A binder for this site on a SufE family protein from Sphingomonadales must cover aromatic and aliphatic side chains while also accommodating the charged groups and exposed loop backbone around them. Burying the former is generally favorable, whereas burying the latter without a partner is costly. All structures and binding outcomes described here are computational predictions, and none has been measured experimentally.

Target sequence: MPLLFSDLADEWDAALDSDDRYRALIEFGRRLPPMDPALKTSATKVPGCSADVWVYPLEDNGLLRFQADSNADITRGVVAAIVSLVDGQTPAAILSTPIEAQLEALGLKRHLSANRTQGVPNMIARVREAAQRLAA

Starting minibinder, 71 residues: PSPEEIVEKLLELVETKSKKEVVQFLQRYAFISGNKELMNALDQLADDYNAGKISKDELKEELEKLKKKFQ

The two are predicted to dock like this:
């Protein structure tokens, strides 16, 4: 089942309270396919995150696919949201995707502590760097 | 729930749940708290408790301080 950002956004916008938003984010993160443990290395680890976060880009015939995981449920939801915006797309599409604006429109940062929030730019950078590399 | 209600619930959970469950509840209540100061404090406690940097008794002490602050 493809991971669609619109599914998270729809559940989030329908949520009655913060607990509904919490559940929506956690369930969205649970939809991430299991990441191969061999890919959870220092090279794939996203720096600056208080939880462990791994993102592995894989090139497939001019498209990028992303495996991702985290050892914290909230952070797994966040990286799933980011991956859902870019997975299976060309480098040009990824580089033109307004990832920060989509997360801001959702209002996710209002629910994240400073420790959780400071890692988000690095997660976004990881997917953009992969796109920049492939585009070159 | 109010900040005080959140902290009171967490104090109850510390006594009745496993360490793993308590860490998850700290993170959940940080997310739903609606108070940035409480959110940051609870999330830091979750990380510290999970890493073994503070004991169960130390976690309870910190939660009691938070309860008093938000009373």
């Amino acid at each position: 089942m493809p991971l669609l950002f619109s599914d998270l956004a729809d559940e989030w916008d329908a949520a009655l309270d913060s607990d509904d938003r919490y559940r929506a984010l956690i369930e969205f993160g649970r939809r991430l396919p299991p990441m191969d443990p061999a890919l959870k290395t220092s090279a794939t680890k996203v720096p600056g995150c208080s939880a462990d976060v791994w993102v592995y880009p894989l090139e497939d015939n001019g498209l990028l696919r992303f495996q991702a995981d985290s050892n914290a449920d909230i952070t797994r939801g966040v990286v799933a949201a980011i991956v859902s915006l870019v997975d299976g797309q060309t480098p040009a599409a990824i580089l033109s995707t307004p990832i920060e604006a989509q997360l801001e429109a959702l209002g996710l940062k209002r629910h994240l502590s400073a420790n959780r929030t400071q890692g988000v730019p690095n997660m976004i950078a990881r997917v953009r760097e992969a796109a920049q590399r492939l585009a070159a | 729930p109010s900040p005080e209600e959140i902290v009171e619930k967490l104090l109850e959970l510390v006594e009745t749940k496993s360490k793993k469950e308590v860490v998850q509840f700290l993170q959940r209540y940080a997310f739903i708290s609606g108070n940035k100061e409480l959110m940051n404090a609870l999330d830091q406690l979750a990380d510290d408790y999970n890493a073994g940097k503070i004991s169960k008794d130390e976690l309870k002490e910190e939660l009691e301080k938070l309860k008093k602050k938000f009373q």

The binder engages the target through its second and third helices. Helix 2 faces a largely helical surface that includes the target's Trp12, Asp19, Tyr22 and Ile74, and helix 3 runs along the target's His111 to Arg116. Substitutions always refer to the binder. Each variant is compared with the template, the best design up to that point, which is initially the starting sequence.

F31G+D47F alters both helices. Phe31 lies among the target's Trp12, Arg21, Tyr22, Leu25, Ile74 and His111, and Asp47 forms a salt bridge with the target's Arg116. The calculation strongly disfavors the variant and yields no reliable binding mode. Glycine removes a well-enclosed ring and tends to destabilize helices, while phenylalanine cannot pair with a charge, so either could be responsible.

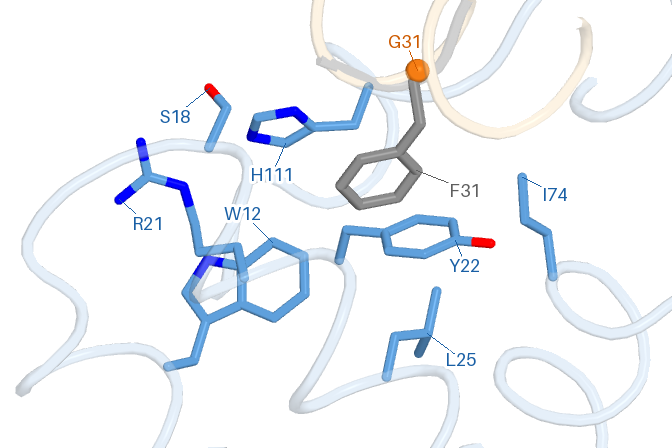
F31G overlaid on the template's pose near target Trp12, Tyr22, Ile74 and His111, with the old side chain gray, the new one orange and target residues blue. These views use one predicted model apiece and draw its polar contacts as dashes; the discussion ignores those that don't recur across predictions.

In R28Y+K36R, the outgoing Arg28 pairs with the target's Asp19, rests against Tyr22 and sits near the like-charged Arg23. Lys36 donates hydrogen bonds to the target backbone at Lys109 and Leu112. Predicted binding is essentially unchanged, and the template stays. Tyr28 hydrogen-bonds to Asp19 and lies against Tyr22, while Arg36 keeps the bond to Leu112. The salt bridge at position 28 thus appears replaceable.

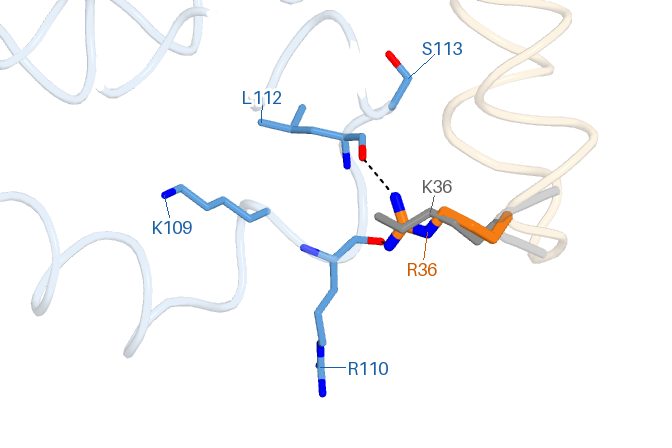
K36R beside target Lys109, Arg110, Leu112 and Ser113.

R28V+M39Y replaces the same arginine together with Met39, which lies across the target's His111, Leu112 and Ser113. The pair is predicted to diminish binding sharply. No dependable pose emerges. Valine offers Asp19 no polar partner, and a rigid tyrosine may not fit where the flexible methionine does.

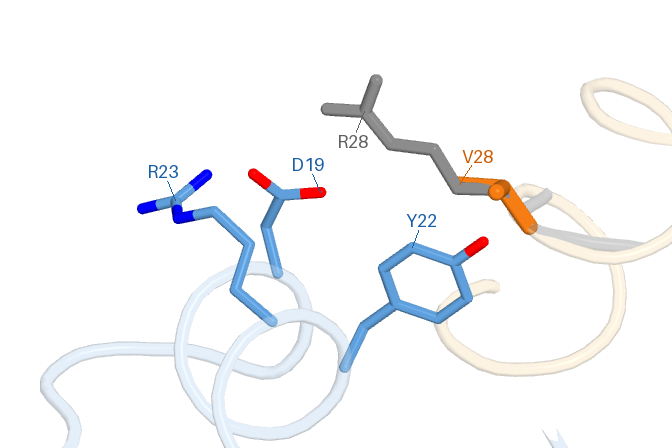
R28V overlaid on the template's pose, with target Asp19, Tyr22 and Arg23.

R28D+N40A reverses the charge facing the target's Asp19 and removes the amide that bonds to the backbone of its Ala114. This variant is heavily disfavored by the calculation, which cannot place it with confidence. Repulsion between aspartates is a plausible cause, although the lost hydrogen bond may also contribute.

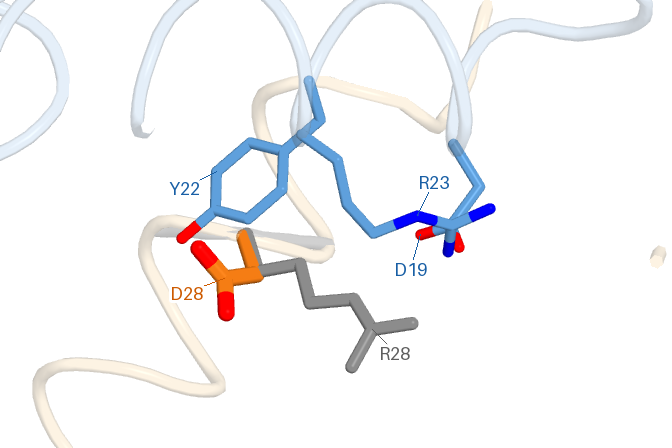
R28D near target Asp19, Tyr22 and Arg23, superposed on the template's pose.

M39K+D47E changes the methionine covering the target's His111 to Ser113 and lengthens the acid paired with its Arg116. A large drop in binding is predicted, and the complex has no well-defined geometry. Lysine may bring a charge into a partly buried position, and glutamate may overshoot its partner.

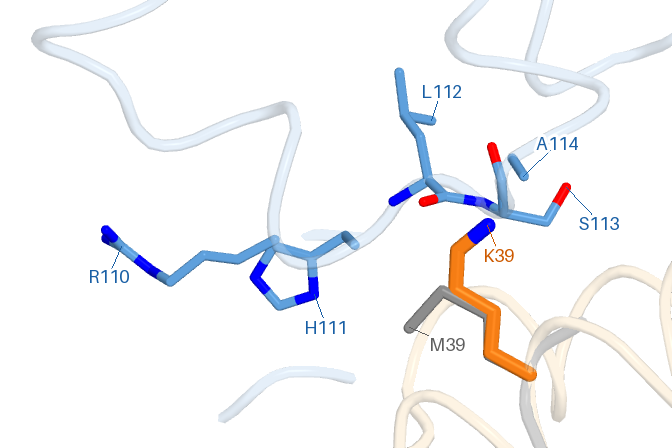
M39K overlaid on the template's pose beside target Arg110 to Ala114.

Q24K+D47N involves Gln24, which only grazes the target's Tyr22 and Asp73, and again the acid facing Arg116. The calculation strongly disfavors the combination and finds no trustworthy pose. Asparagine preserves the size of aspartate but not its charge, so loss of the salt bridge is a reasonable suspect, though Lys24 cannot be excluded.

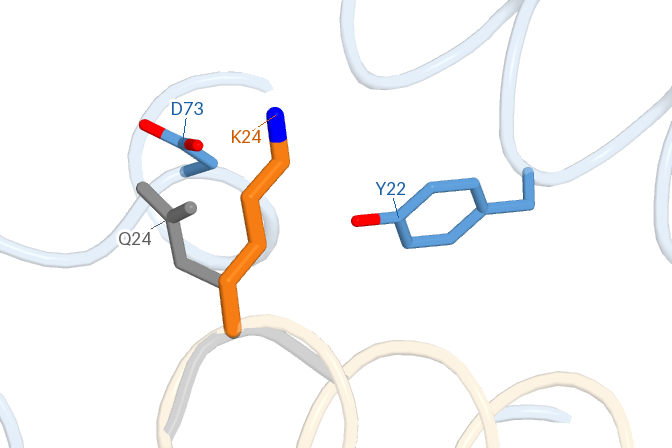
Q24K superposed on the template's pose, with target Tyr22 and Asp73.

Q27E+R28Y modifies neighbors on helix 2: Gln27, in marginal contact with the target's Ile74 and Arg116, and Arg28, the partner of its Asp19. The substitutions are predicted to boost binding, and the variant becomes the template. Glu27 meets Ile74 and accepts hydrogen bonds from the backbone of Asp73 and Ile74, despite the nearby Asp73 carboxylate. Tyr28 again engages Asp19 and Tyr22, and the binder's Asn50 now reaches the target's Asn71 backbone. Because R28Y gave no gain alongside K36R, Glu27 may be important, but neither substitution is tested alone.

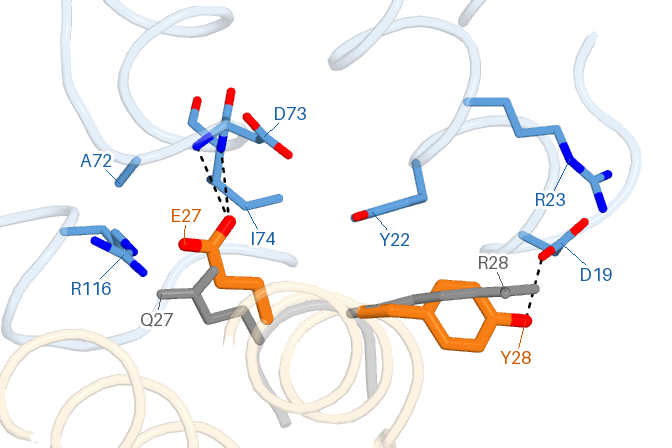
Q27E+R28Y with target Asp19, Tyr22, Asp73, Ile74 and Arg116.

M39T+D43W shortens the methionine lying on the target's His111 to Ser113 and replaces Asp43, which hydrogen-bonds to Ser113 and pairs with Arg116. Predicted binding falls steeply. Thr39 reaches only Leu112. Trp43 contacts Ile74, Leu112, Ser113 and Arg116 and bonds to the His111 backbone, but the salt bridge is gone, as are the backbone bonds made by the binder's Glu27. The added bulk apparently does not compensate for these losses.

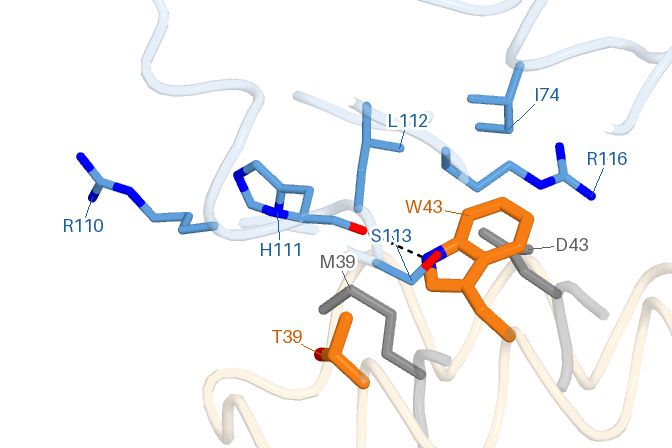
M39T+D43W among target Ile74, His111, Leu112, Ser113 and Arg116.

K20D+E27Q changes Lys20, which has no persistent target contact, and returns Glu27, bonded to the target's Asp73 and Ile74 backbone, to glutamine. The calculation disfavors this variant. Gln27 still touches Ile74 but makes neither hydrogen bond, and Asp20 remains unengaged. This suggests that a carboxylate is useful at position 27, although an indirect effect of Asp20 is possible.

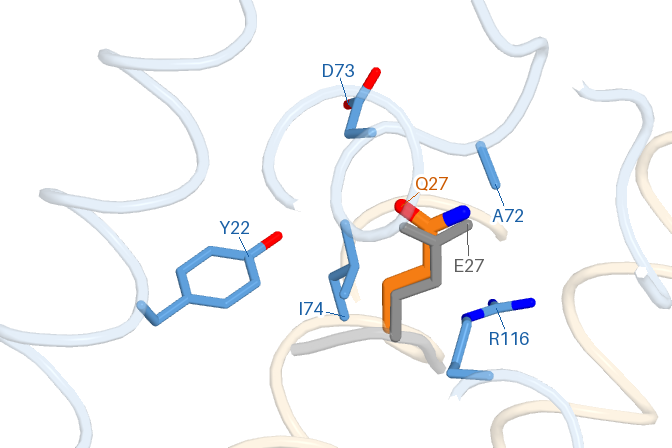
E27Q near target Ala72, Asp73, Ile74 and Arg116.

In K36Q+N50R, Lys36 has no stable partner in the current template, while Asn50 bonds to the target's Asn71 backbone. The calculation shows little difference, so the template is retained. Gln36 skims Leu112 to Ala114. Arg50 keeps the hydrogen bond and adds contact with Asn71 and Ala72, but approaches the positive Arg116, and the binder's Glu27 loses its backbone bonds. Gains and losses may cancel.

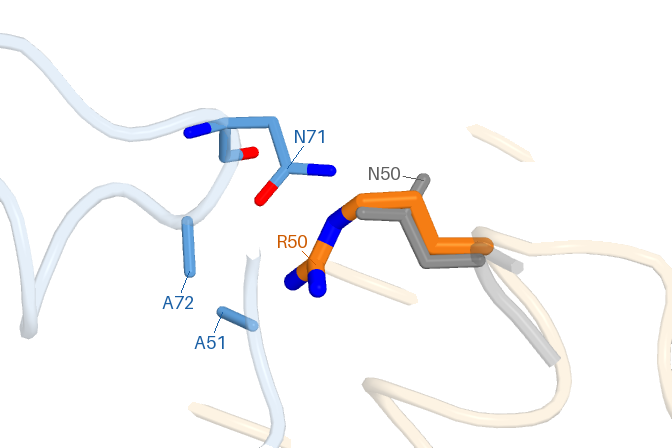
N50R beside target Ala51, Asn71 and Ala72.

N40D+N50R combines that arginine with a change at Asn40, which touches the target's Ser113 and bonds to its Ala114 backbone. This pair is favored by the calculation and is carried forward. Asp40 keeps the Ala114 bond, and Arg50 lies against Asn71 and Ala72 as before. Elsewhere in the binder, Phe31 gains contact with the target's Ser18 and Leu112, and Asp47 bonds to Asn115. Glu27 lets go of Ile74 and the Asp73 backbone, and in the new template is paired with Arg116. Comparison with K36Q+N50R points toward Asp40, perhaps as a better acceptor for a backbone amide, but those variants also differ at position 36.

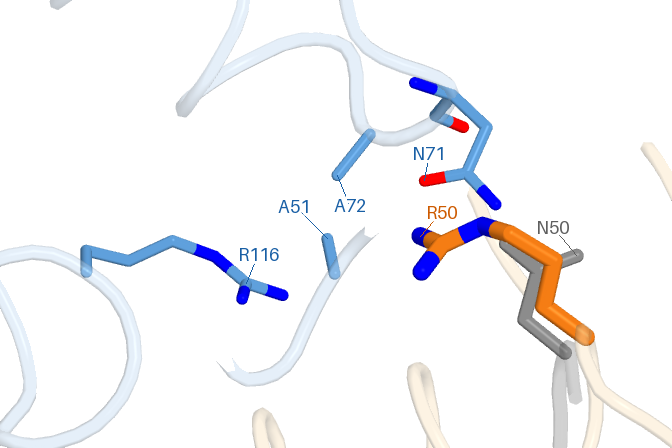
N50R with target Ala51, Asn71, Ala72 and Arg116.

Y28F+F31L removes the hydroxyl that bonds to the target's Asp19 and exchanges the enclosed ring at position 31 for a smaller aliphatic group. Binding is predicted to diminish greatly. The binder adopts a different pose, with Phe28 among the target's Trp12, Ser18, Arg21, Tyr22 and Ile74, and Leu31 displaced to Val78 and Leu108. Phe28 takes over much of the former site of Phe31, suggesting that this pocket attracts an aromatic ring.

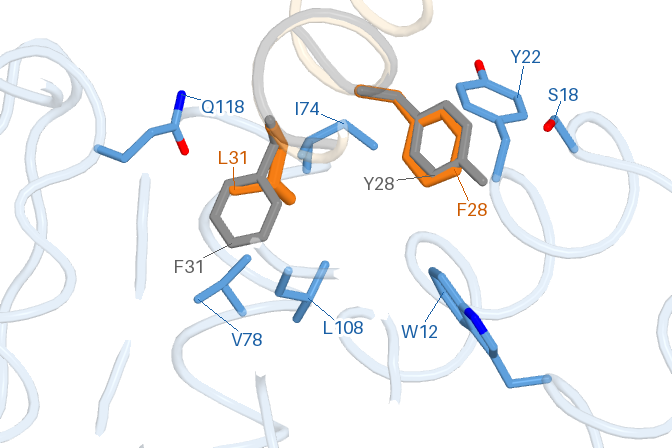
Y28F+F31L with the old binder laid onto the new pose, near target Trp12, Tyr22, Ile74, Val78 and Leu108.

Y28L+I32E replaces the tyrosine that engages the target's Asp19 and Tyr22, along with Ile32, which rests on its Ser18. The variant is strongly disfavored by the calculation. Leu28 retains only Tyr22, and Glu32 sits close to Asp19. That target aspartate loses a hydrogen-bond donor and acquires a like-charged neighbor, both probably costly.

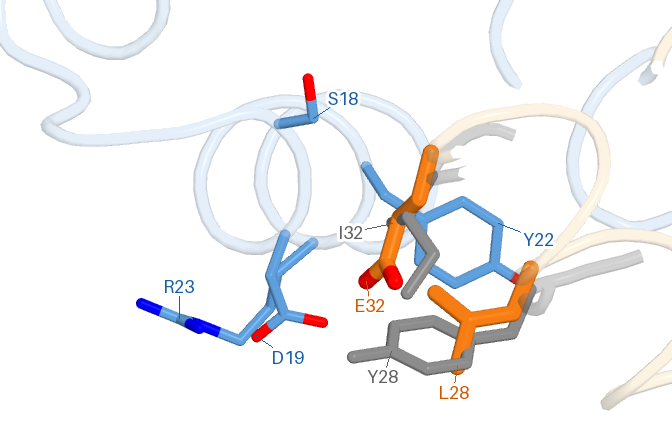
Y28L+I32E facing target Ser18, Asp19, Tyr22 and Arg23.

Q24Y+F31H alters the peripheral Gln24, near the target's Tyr22 and Asp73, and the phenylalanine in the pocket. The predicted loss of binding is large. Tyr24 is as marginal as its predecessor, whereas His31 keeps Tyr22, Ile74 and Leu112 but no longer reaches Trp12, Ser18, Arg21 or His111. A smaller, more polar ring probably fills this site poorly.

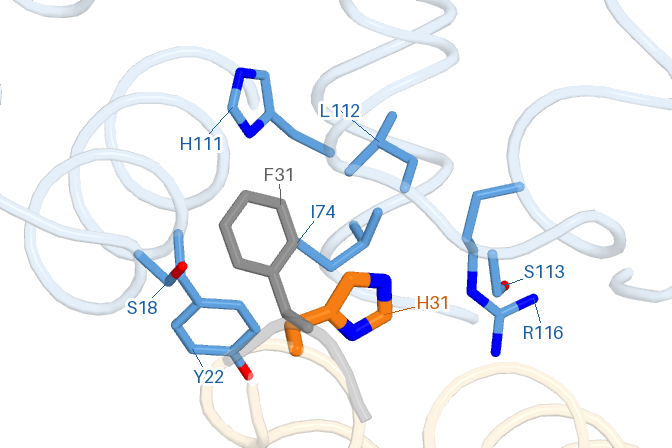
F31H among target Ser18, Tyr22, Ile74, His111 and Leu112.

E27D+Y28K shortens the acid paired with the target's Arg116 and puts a cation in place of the tyrosine at its Asp19 and Tyr22. These substitutions are predicted to diminish binding. Asp27 keeps the salt bridge and touches Ile74, and Lys28 pairs with Asp19 while contacting Tyr22. However, the binder's Phe31 loses Ser18 and Leu112, and its Asp47 loses the bond to Asn115. Satisfying the charges seems insufficient when the surrounding fit loosens.

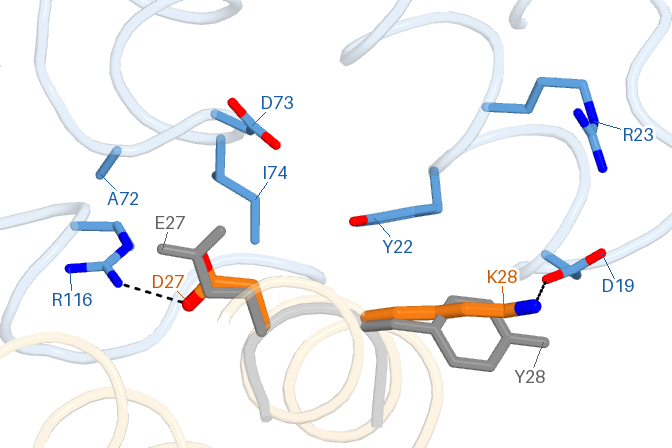
E27D+Y28K with target Asp19, Tyr22, Asp73, Ile74 and Arg116.

P1M+K56I changes the N-terminal proline and a lysine in helix 4, neither of which makes lasting contact with the target. The calculation favors the variant, which becomes the template. Met1 and Ile56 likewise have no steady target partners, so the contacts do not explain the gain.

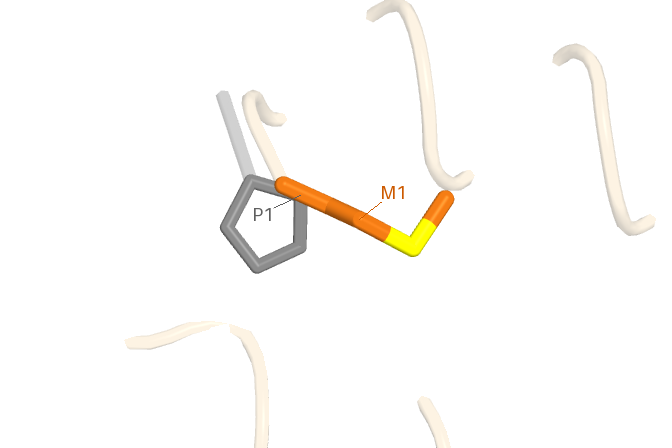
P1M, with no target residue close enough to be drawn.

D40N+R50K restores the amide facing the target's Ala114 backbone and replaces the arginine lying against its Asn71 and Ala72. Predicted binding drops markedly. Both new residues keep the backbone hydrogen bonds, and Asn40 touches Ser113, but Lys50 misses Ala72. The binder's Phe31 loses Ser18 and Leu112, and Asp47 loses its Asn115 bond. Those contacts appeared with N40D+N50R, so that pair may help seat the wider interface.

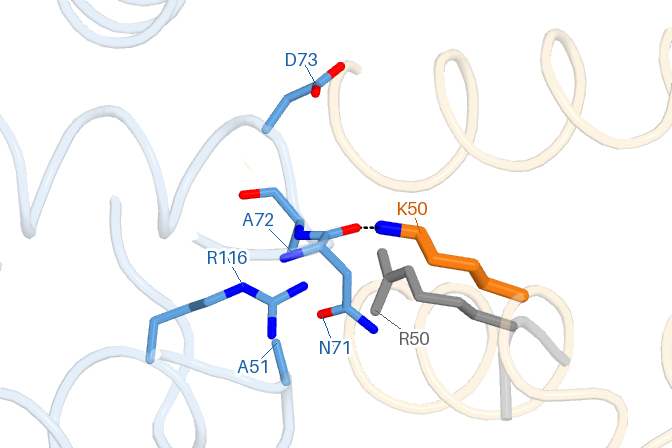
R50K near target Ala51, Asn71, Ala72 and Arg116.

D47E+R50K combines the same lysine with lengthening of Asp47, which bonds to the target's Ser50 and Asn115 and pairs with its Arg116. The variant is disfavored by the calculation. Glu47 retains only the Asn115 bond, Lys50 only the Asn71 backbone bond, and Phe31 again loses Ser18 and Leu112. The shorter acid probably suits this polar cluster better, and the flat guanidinium group of arginine may cover the loop better than lysine does.

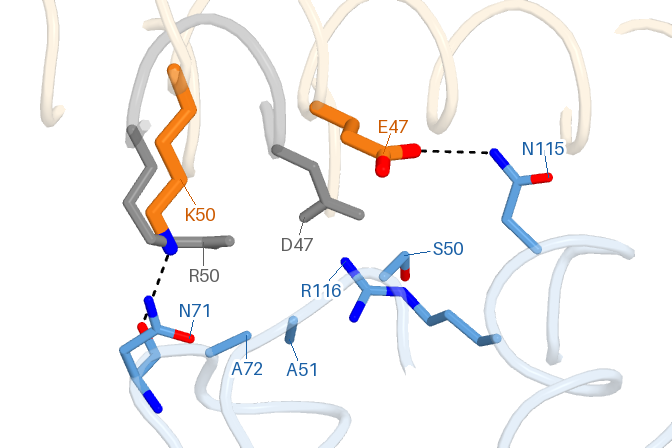
D47E+R50K with target Ser50, Asn71, Ala72, Asn115 and Arg116.

The best design overall is therefore the P1M+K56I variant, which carries P1M+Q27E+R28Y+N40D+N50R+K56I relative to the start. It is predicted to bind far better than the starting design, and its interface is modelled with confidence.

Final sequence: MSPEEIVEKLLELVETKSKKEVVQFLEYYAFISGNKELMDALDQLADDYRAGKISIDELKEELEKLKKKFQ

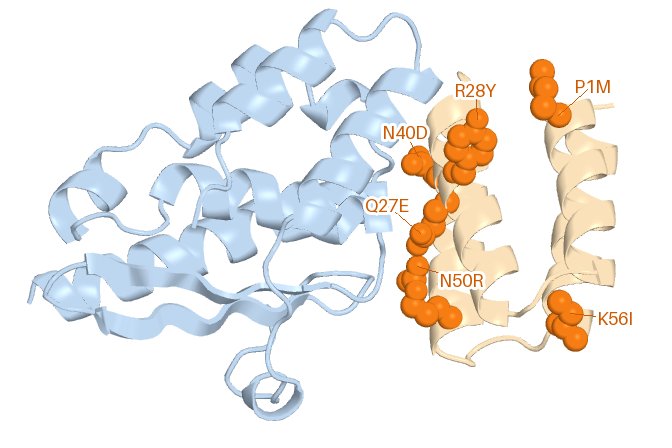
The final complex, with the target pale blue, the binder pale orange and side chains that differ from the start as orange spheres.

The predictions favor a hydrophobic center bordered by well-placed polar groups, with the caveat that every substitution was assessed as part of a pair. On binder helix 2, they favor phenylalanine at position 31 for the pocket around the target's Trp12, Tyr22, Ile74 and His111, with isoleucine at 32 against Ser18. Position 28 is best served by a side chain that both covers Tyr22 and donates a hydrogen bond to Asp19, as tyrosine and arginine do. Glutamate is preferred at 27, within reach of Arg116.

On helix 3, the predictions favor methionine at 39 across the target's His111 to Ser113, aspartate at 40 for the Ala114 backbone, and aspartates at 43 and 47 for Arg116 and its polar neighbors. Gln44, which is never varied, bonds to the target's Asn115, and arginine at 50, together with Asp40, suits the loop at Asn71 and Ala72. Position 36 appears tolerant. The changes to avoid, on these predictions, are a smaller or more polar residue at 31, an acid facing Asp19, a purely nonpolar residue at 28, replacement of Met39 by a charged, short or aromatic side chain, loss of the aspartates around Arg116, and lysine in place of Arg50.